Interface edits in a minibinder against an archaeal LpdD-like protein

Target sequence, from an archaeal LpdD-like chaperone-like domain-containing protein: MIMAGEGKHRVWLRKQELDKGLVLMLGGGESSHVGGAAYVTPDGDEDIMEVKGHHDMKVLLPIARGACEKYGVPVMAVGGIHIENASKSDIELLVSNCMELLKCI

Starting sequence of the 72-residue minibinder: NKEEEDSLKSLLKWAEQQIRELRRELRRLKRENKGKRTKKGKREIKRAKRKLRAMIIFAEAAKMLLEEEENQ

A model of the two together, with the target as the first chain:
Amino acid sequence: MIMAGEGKHRVWLRKQELDKGLVLMLGGGESSHVGGAAYVTPDGDEDIMEVKGHHDMKVLLPIARGACEKYGVPVMAVGGIHIENASKSDIELLVSNCMELLKCI
Amino acid sequence: NKEEEDSLKSLLKWAEQQIRELRRELRRLKRENKGKRTKKGKREIKRAKRKLRAMIIFAEAAKMLLEEEENQ
């Protein structure tokens, strides 16, 4: 399990390798929640399954794209991050911390 | 740990709901496109099948990880 950030801005990523792909699970913030899933393939297909009212695709999709480019396999990134009444700076720090997770996979 | 385990349980529950919805959507698409053979209809069915397979694979991965967490 890979972690970045501290306090309410802490995020984590867990990687599960499968025979034909990679599953990434994202959580953190004040609470982890189900924000959606991003599925990216080496053929260039992208599928998004977003929970209504959630905007976790800002991090899930880039993570799925980055891992797919790195490993050359289909990737499913699933999860979400929640901070109650998040400010713009909270969101920017969460995104930055999630990009740090991507560097470590 | 407890936070990760709770998150996995929620993700699995969500994935199972997505599987049910995707199966329903796939049945609808097949009915609406029966005998039509349009490029759009074929693409929609292919996309729904791909999403369904991905969600099934994710659900199995989540179950495996939950089993590991409970055995720690």
């Amino acid at each position: 399990m890979i972690m970045a950030g501290e306090g309410k801005h802490r995020v984590w990523l867990r990687k599960q390798e499968l025979d034909k792909g990679l599953v990434l699970m994202l959580g953190g913030g004040e609470s982890s929640h189900v924000g959606g899933a991003a599925y990216v393939t080496p053929d260039g297909d992208e599928d998004i399954m977003e929970v209504k009212g959630h905007h976790d695709m800002k991090v899930l999709l880039p993570i799925a794209r980055g891992a797919c480019e790195k490993y050359g396999v289909p990737v499913m990134a699933v999860g979400g991050i929640h901070i109650e009444n998040a400010s713009k700076s909270d969101i920017e720090l969460l995104v930055s911390n999630c990009m740090e997770l991507l560097k470590c996979i | 740990n407890k936070e990760e385990e709770d998150s996995l349980k929620s993700l699995l529950k969500w994935a199972e709901q997505q599987i049910r919805e995707l199966r329903r959507e796939l049945r609808r698409l097949k009915r609406e496109n029966k005998g039509k053979r349009t490029k759009k209809g074929k693409r929609e069915i292919k996309r729904a099948k791909r999403k369904l397979r991905a969600m099934i694979i994710f659900a199995e991965a989540a179950k495996m990880l939950l089993e590991e967490e409970e055995n720690q």

The site lay mainly on target strands, where Met25, Met49, Met76 and Val78 formed a nonpolar surface with loop residue Val34. Target Trp12, Arg14 and Gln16 bordered one side, and Tyr39, Asp45 and Asp47 another. The binder covered this surface with Leu8, Leu11 and Trp14 from helix 1 and Ala54, Met55, Phe58 and Leu65 from helix 2, with salt bridges at the margins. All structures and binding effects described here were computed, not measured.

Leu65Ala produced tighter predicted binding than the starting design and became the reference, the best design so far and the basis for further edits. On binder helix 2, leucine had rested against target Gln16 and Met25. Alanine kept Met25 and met target Arg14, while binder Ala61 picked up the Gln16 contact and binder Leu11 reached Met25. The smaller side chain may have let the helices settle more closely.

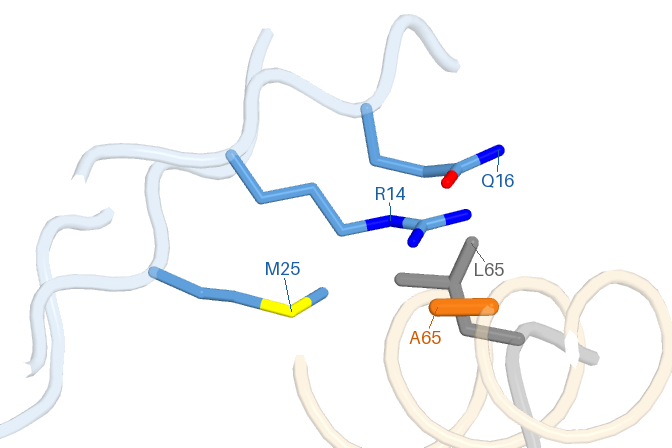
Leu65Ala with target Arg14, Gln16 and Met25, showing the old side chain in gray, the new one in orange and target residues in blue. Only one of the repeated predictions is pictured each time, with dashes for its possible hydrogen bonds; only those that persist from model to model count as bonds in the text.

The complex bearing Phe58Arg and Glu69Asp was predicted to be far looser than the reference. The mutant could not be placed reliably, so its contacts were unknown. Phe58 had covered target Val23, Met25, Met76 and Val78, and Glu69 had paired with target Arg14. Burying a charge in that nonpolar patch was a plausible cause, although the helix 2 edits were not separated.

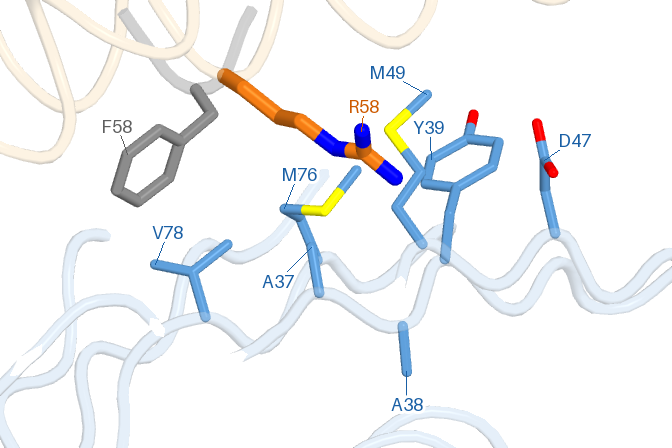
Phe58Arg with target Tyr39, Met49, Met76 and Val78.

Ala54Thr with Phe58Met rendered the binder less potent in the prediction. Threonine kept alanine's contacts with target Tyr39 and Met76, whereas methionine held target Met76 and Val78 but lost Val23 and Met25. A flexible chain probably covered this patch less well than an aromatic ring, though the added bulk at position 54 may also have mattered.

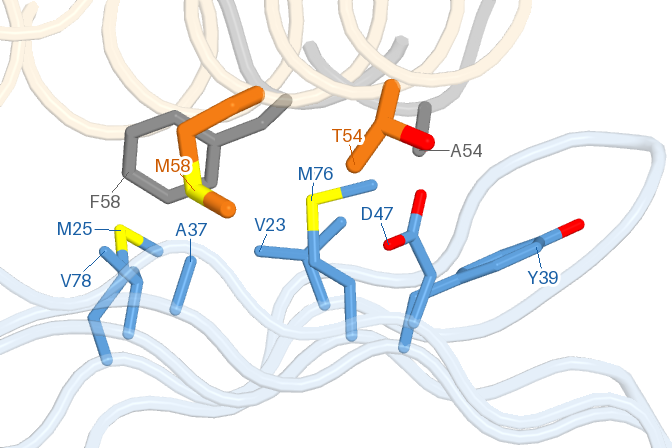
Phe58Met and Ala54Thr with target Val23, Met25, Tyr39, Met76 and Val78.

Glu4Met with Leu11Met gave tighter predicted binding, and both helix 1 edits were carried forward. Met4 lay against target Met1 and Trp12, as glutamate had, and may have suited these nonpolar neighbors better. Met11 kept target Met25 and Val34 but lost Val78, while binder Ser7 gained a backbone hydrogen bond with target Ser32. Neither edit could be credited alone.

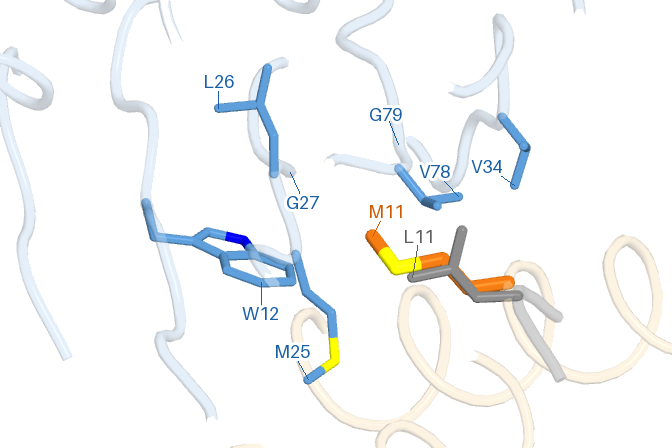
Leu11Met with target Met25, Val34 and Val78.

With Met11Gln and Ala54Gly, the modelled complex was tighter, and this mutant became the reference. Methionine had offered nonpolar contact with target Met25 and Val34. Glutamine lay against target Val34, Val78 and Gly79 and hydrogen-bonded to the backbone of target Leu26, apparently satisfying a polar group within a greasy surface. Gly54 gave up target Tyr39 and only grazed Met76, and its share of the gain was unresolved.

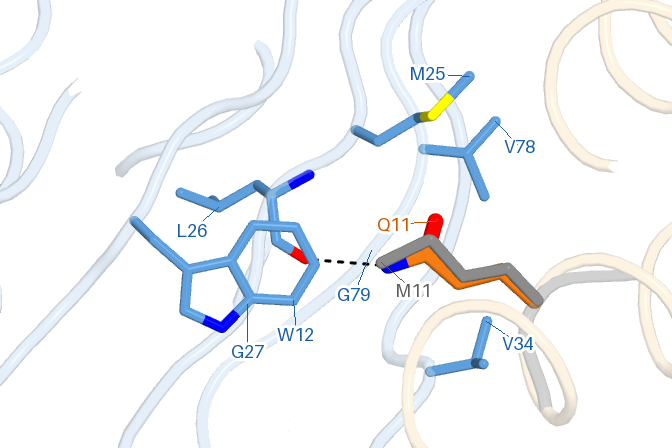
Met11Gln with target Met25, Leu26, Val34, Val78 and Gly79.

Asn1Tyr with Ser7Val made the binder much less potent by prediction. Tyrosine, in the binder's terminal loop, remained marginal to the interface, and valine touched target Trp12 and Ser32 as serine had. Binder Glu3 and Leu8 lost their hold on Trp12, so the branched valine may have displaced helix 1, but the contacts did not clearly explain so large a loss.

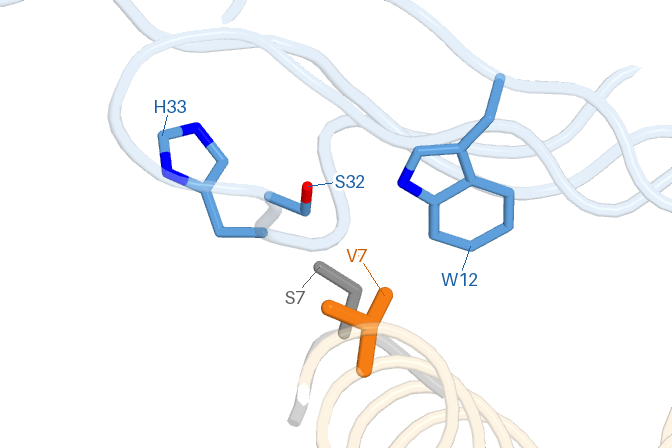
Ser7Val with target Trp12, Ser32 and His33.

Gln11Phe with Met64Gln produced weaker predicted binding. Phenylalanine spread farther, reaching target Trp12, Met25 and Ser32, but could not make the hydrogen bond to target Leu26, and binder Leu8 lost its packing. Position 64 on helix 2 stayed in only light contact. Broader nonpolar coverage seemed not to compensate for these losses.

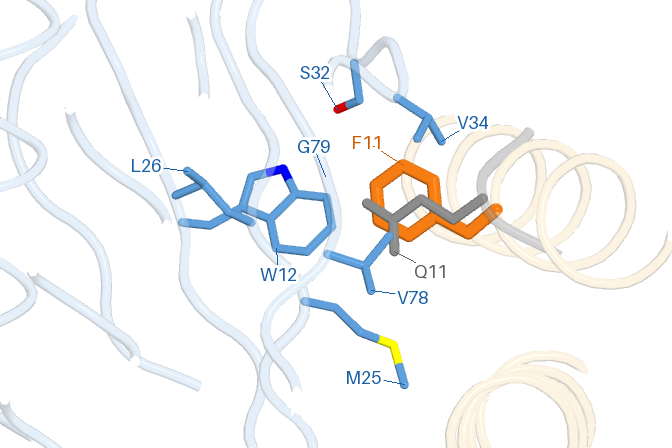
Gln11Phe with target Trp12, Met25, Leu26, Ser32 and Val34.

The complex carrying Gln11Leu alone was expected to be far looser than the reference. Leucine, the starting residue, touched target Val34, Val78 and Gly79 just as glutamine did, but the bond to the target Leu26 backbone disappeared, as did the contacts of binder Glu3 and Leu8 with target Trp12. Because the side chains are similar in size, this mutant pointed to the amide as the valuable feature.

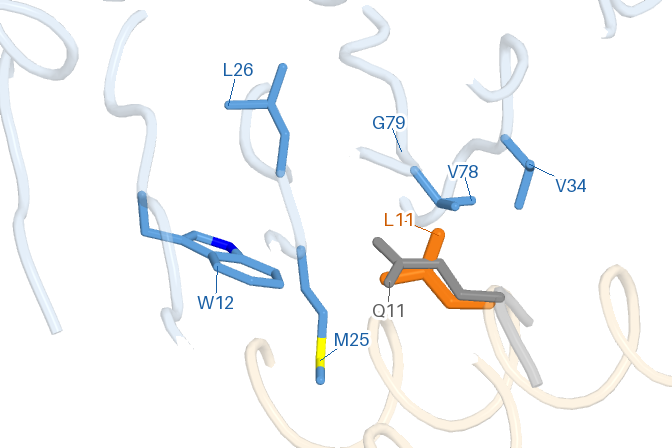
Gln11Leu with target Leu26, Val34, Val78 and Gly79.

Gln11Arg sharply reduced the binder's predicted potency. No dependable bound arrangement emerged. Arginine can donate hydrogen bonds, but its length and charge were probably ill suited to the space glutamine had occupied beside target Leu26, Val34 and Val78.

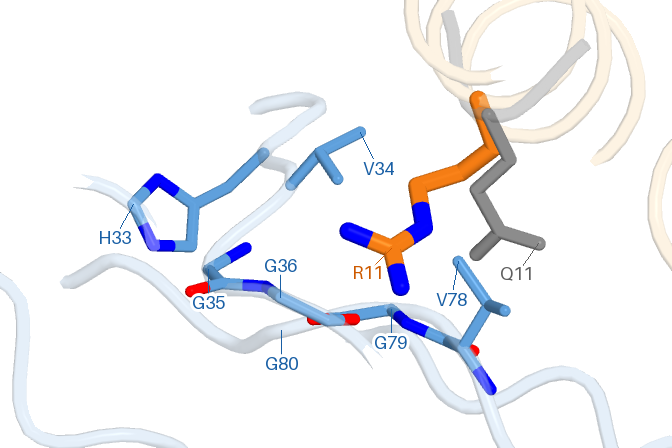
Gln11Arg laid onto the earlier design's pose, with target Val34, Gly35, Val78 and Gly79.

Leu8Ser with Ser10Tyr resulted in much weaker computed binding. Leu8 had bridged target Trp12 and Met25, whereas serine only skimmed Trp12. Tyr10 exchanged a hydrogen bond to target Ser32 for packing along the Ser32 to Val34 loop, and binder Gln11 lost target Val78 and Gly79. Either edit could have unsettled helix 1.

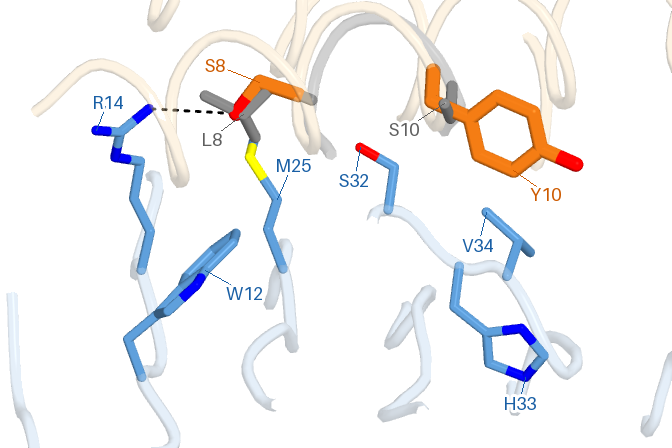
Ser10Tyr and Leu8Ser with target Trp12, Met25, Ser32, His33 and Val34.

With Glu68Gln, the complex was predicted to be about as tight as the reference, and the edit was not kept. The salt bridge from this helix 2 position to target Arg14 became a hydrogen bond, while binder Arg47 gained a salt bridge to target Asp47. A neutral polar residue appeared adequate here.

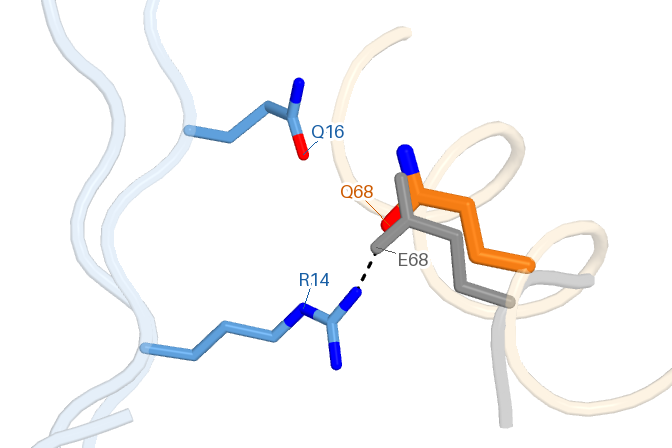
Glu68Gln with target Arg14 and Gln16.

Gln11His with Phe58Leu left the binder less potent in the model. Histidine kept glutamine's packing partners and added target Met25, but missed the backbone of target Leu26. Leu58, like methionine earlier, lost target Val23 and Met25. Both changes plausibly contributed.

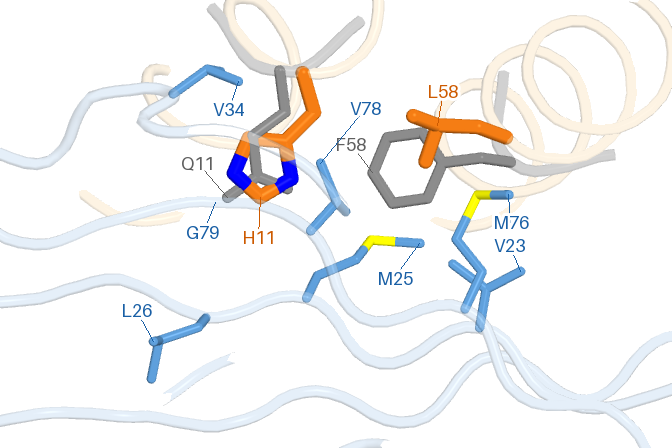
Gln11His and Phe58Leu with target Val23, Met25, Leu26, Val34, Met76 and Val78.

Arg47Lys produced essentially unaltered predicted binding, and the reference stood. Both side chains on helix 2 only brushed target Asp47, consistent with a peripheral position that tolerated either positive residue.

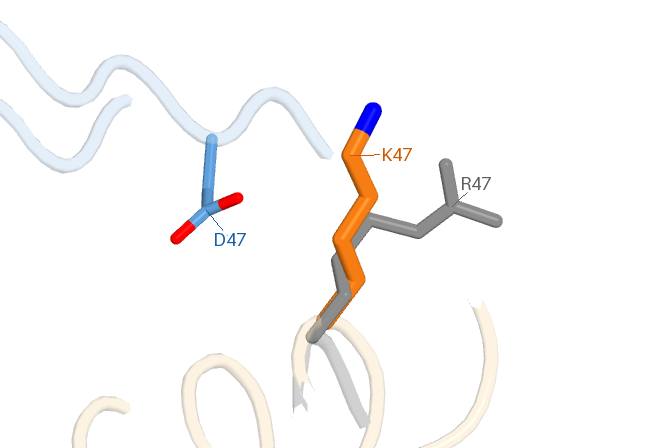
Arg47Lys with target Asp47.

The Leu8Ala complex was computed to be looser than the reference. Alanine made no lasting target contact where leucine had reached target Trp12 and Met25, and binder Gln11 again lost target Val78 and Gly79. This single edit suggested that nonpolar bulk at position 8 both covered the target and steadied the next helical turn.

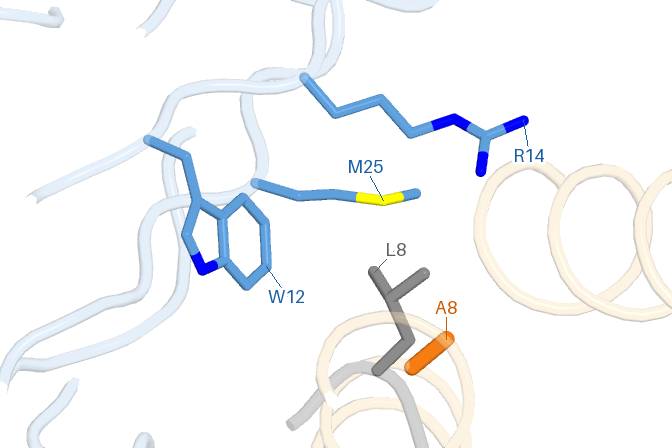
Leu8Ala with target Trp12, Arg14 and Met25.

Met4Ala, Gln11Glu and Ala61Asn together rendered the binder far less potent by prediction. Ala4 retained target Met1 and Trp12, Asn61 lost target Gln16, and binder Phe58 lost target Met76. Glu11 no longer bonded to target Leu26. Glutamate resembles glutamine in shape but carries a charge and lacks the amide donor, which may account for part of the combined loss.

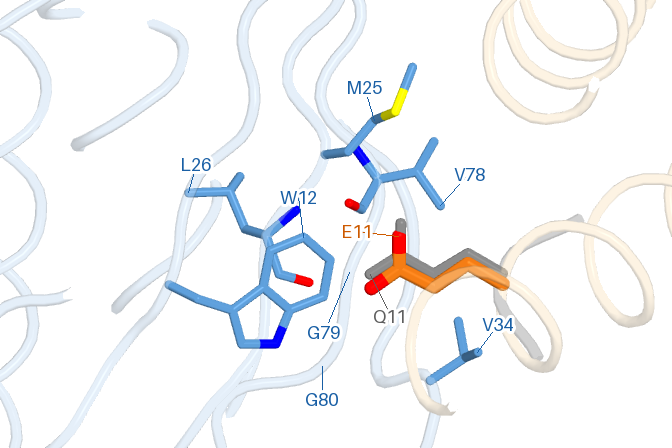
Gln11Glu with target Trp12, Leu26, Val34, Val78 and Gly79.

Ala61Gly with Met64Gln yielded tighter predicted binding and became the reference. Ala61 had sat against target Gln16 and Val23, which glycine touched only lightly. Gln64 hydrogen-bonded to Gln16, which methionine had scarcely reached, and binder Glu68 did likewise, while binder Ile57 met target Lys20. Gln64 had not made this bond in the Gln11Phe mutant, so glycine may have allowed helix 2 a closer approach.

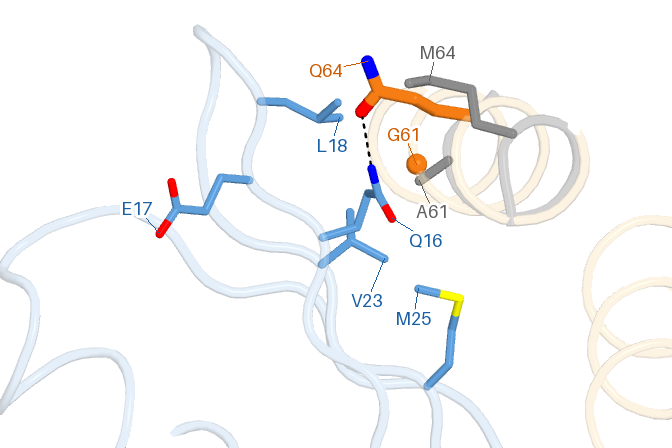
Ala61Gly and Met64Gln with target Gln16, Leu18, Val23 and Met25.

The complex bearing Leu8Ile, Lys51Met and Arg53Glu was predicted to be tighter, and all three edits were kept. Isoleucine preserved contact with target Trp12 and Met25. On helix 2, Met51 added target Ile48 to lysine's partners, Asp47 and Met49, and Glu53 hydrogen-bonded to target Tyr39, which arginine had hardly touched. Binder Lys46 and Arg50 gained polar links to target Asp45 and Thr41, respectively, although binder Gln64 lost its hydrogen bond and binder Glu3 its salt bridge to target Arg10. A better fit around Tyr39 may have outweighed those losses, but no edit was isolated.

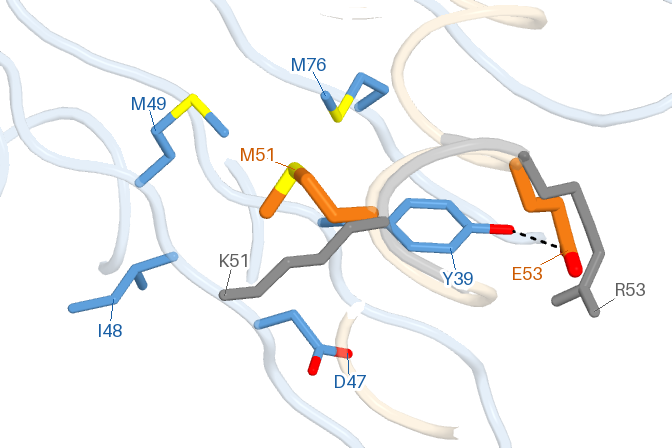
Lys51Met and Arg53Glu with target Tyr39, Asp47, Ile48 and Met49.

This mutant was the best design overall, with a confidently modelled interface and far better predicted binding than the start. Its net edits were Glu4Met, Leu8Ile, Leu11Gln, Lys51Met, Arg53Glu, Ala54Gly, Ala61Gly, Met64Gln and Leu65Ala.

Final sequence: NKEMEDSIKSQLKWAEQQIRELRRELRRLKRENKGKRTKKGKREIKRAKRMLEGMIIFAEGAKQALEEEENQ

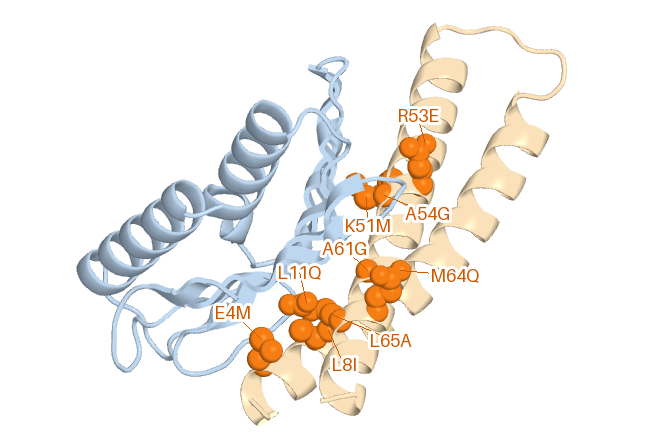
The final complex, with the target in pale blue, the binder in pale orange and side chains that differ from the start as orange spheres.

For this target, the predictions favored nonpolar coverage of the strands combined with a well-placed amide. The clearest preference was for glutamine at binder position 11, bonded to the backbone of target Leu26. They also favored leucine or isoleucine at position 8 against target Trp12 and Met25 and, on the evidence of combined edits, phenylalanine at position 58 across target Val23, Met25, Met76 and Val78. Binder Trp14 and Met55 covered the region around target Met49 but were never varied.

Along binder helix 2, the favored designs carried small residues at positions 54, 61 and 65, methionine at 51, and polar residues at 53 and 64 facing target Tyr39 and Gln16, although only the edit at 65 was tested alone. Binder positions 47 and 68 tolerated conservative changes. The predictions argued against charged, aromatic or purely nonpolar replacements for Gln11, against shrinking position 8 and, less directly, against replacing Phe58 or enlarging Ser7 or Ser10 beside the target's Ser32 loop.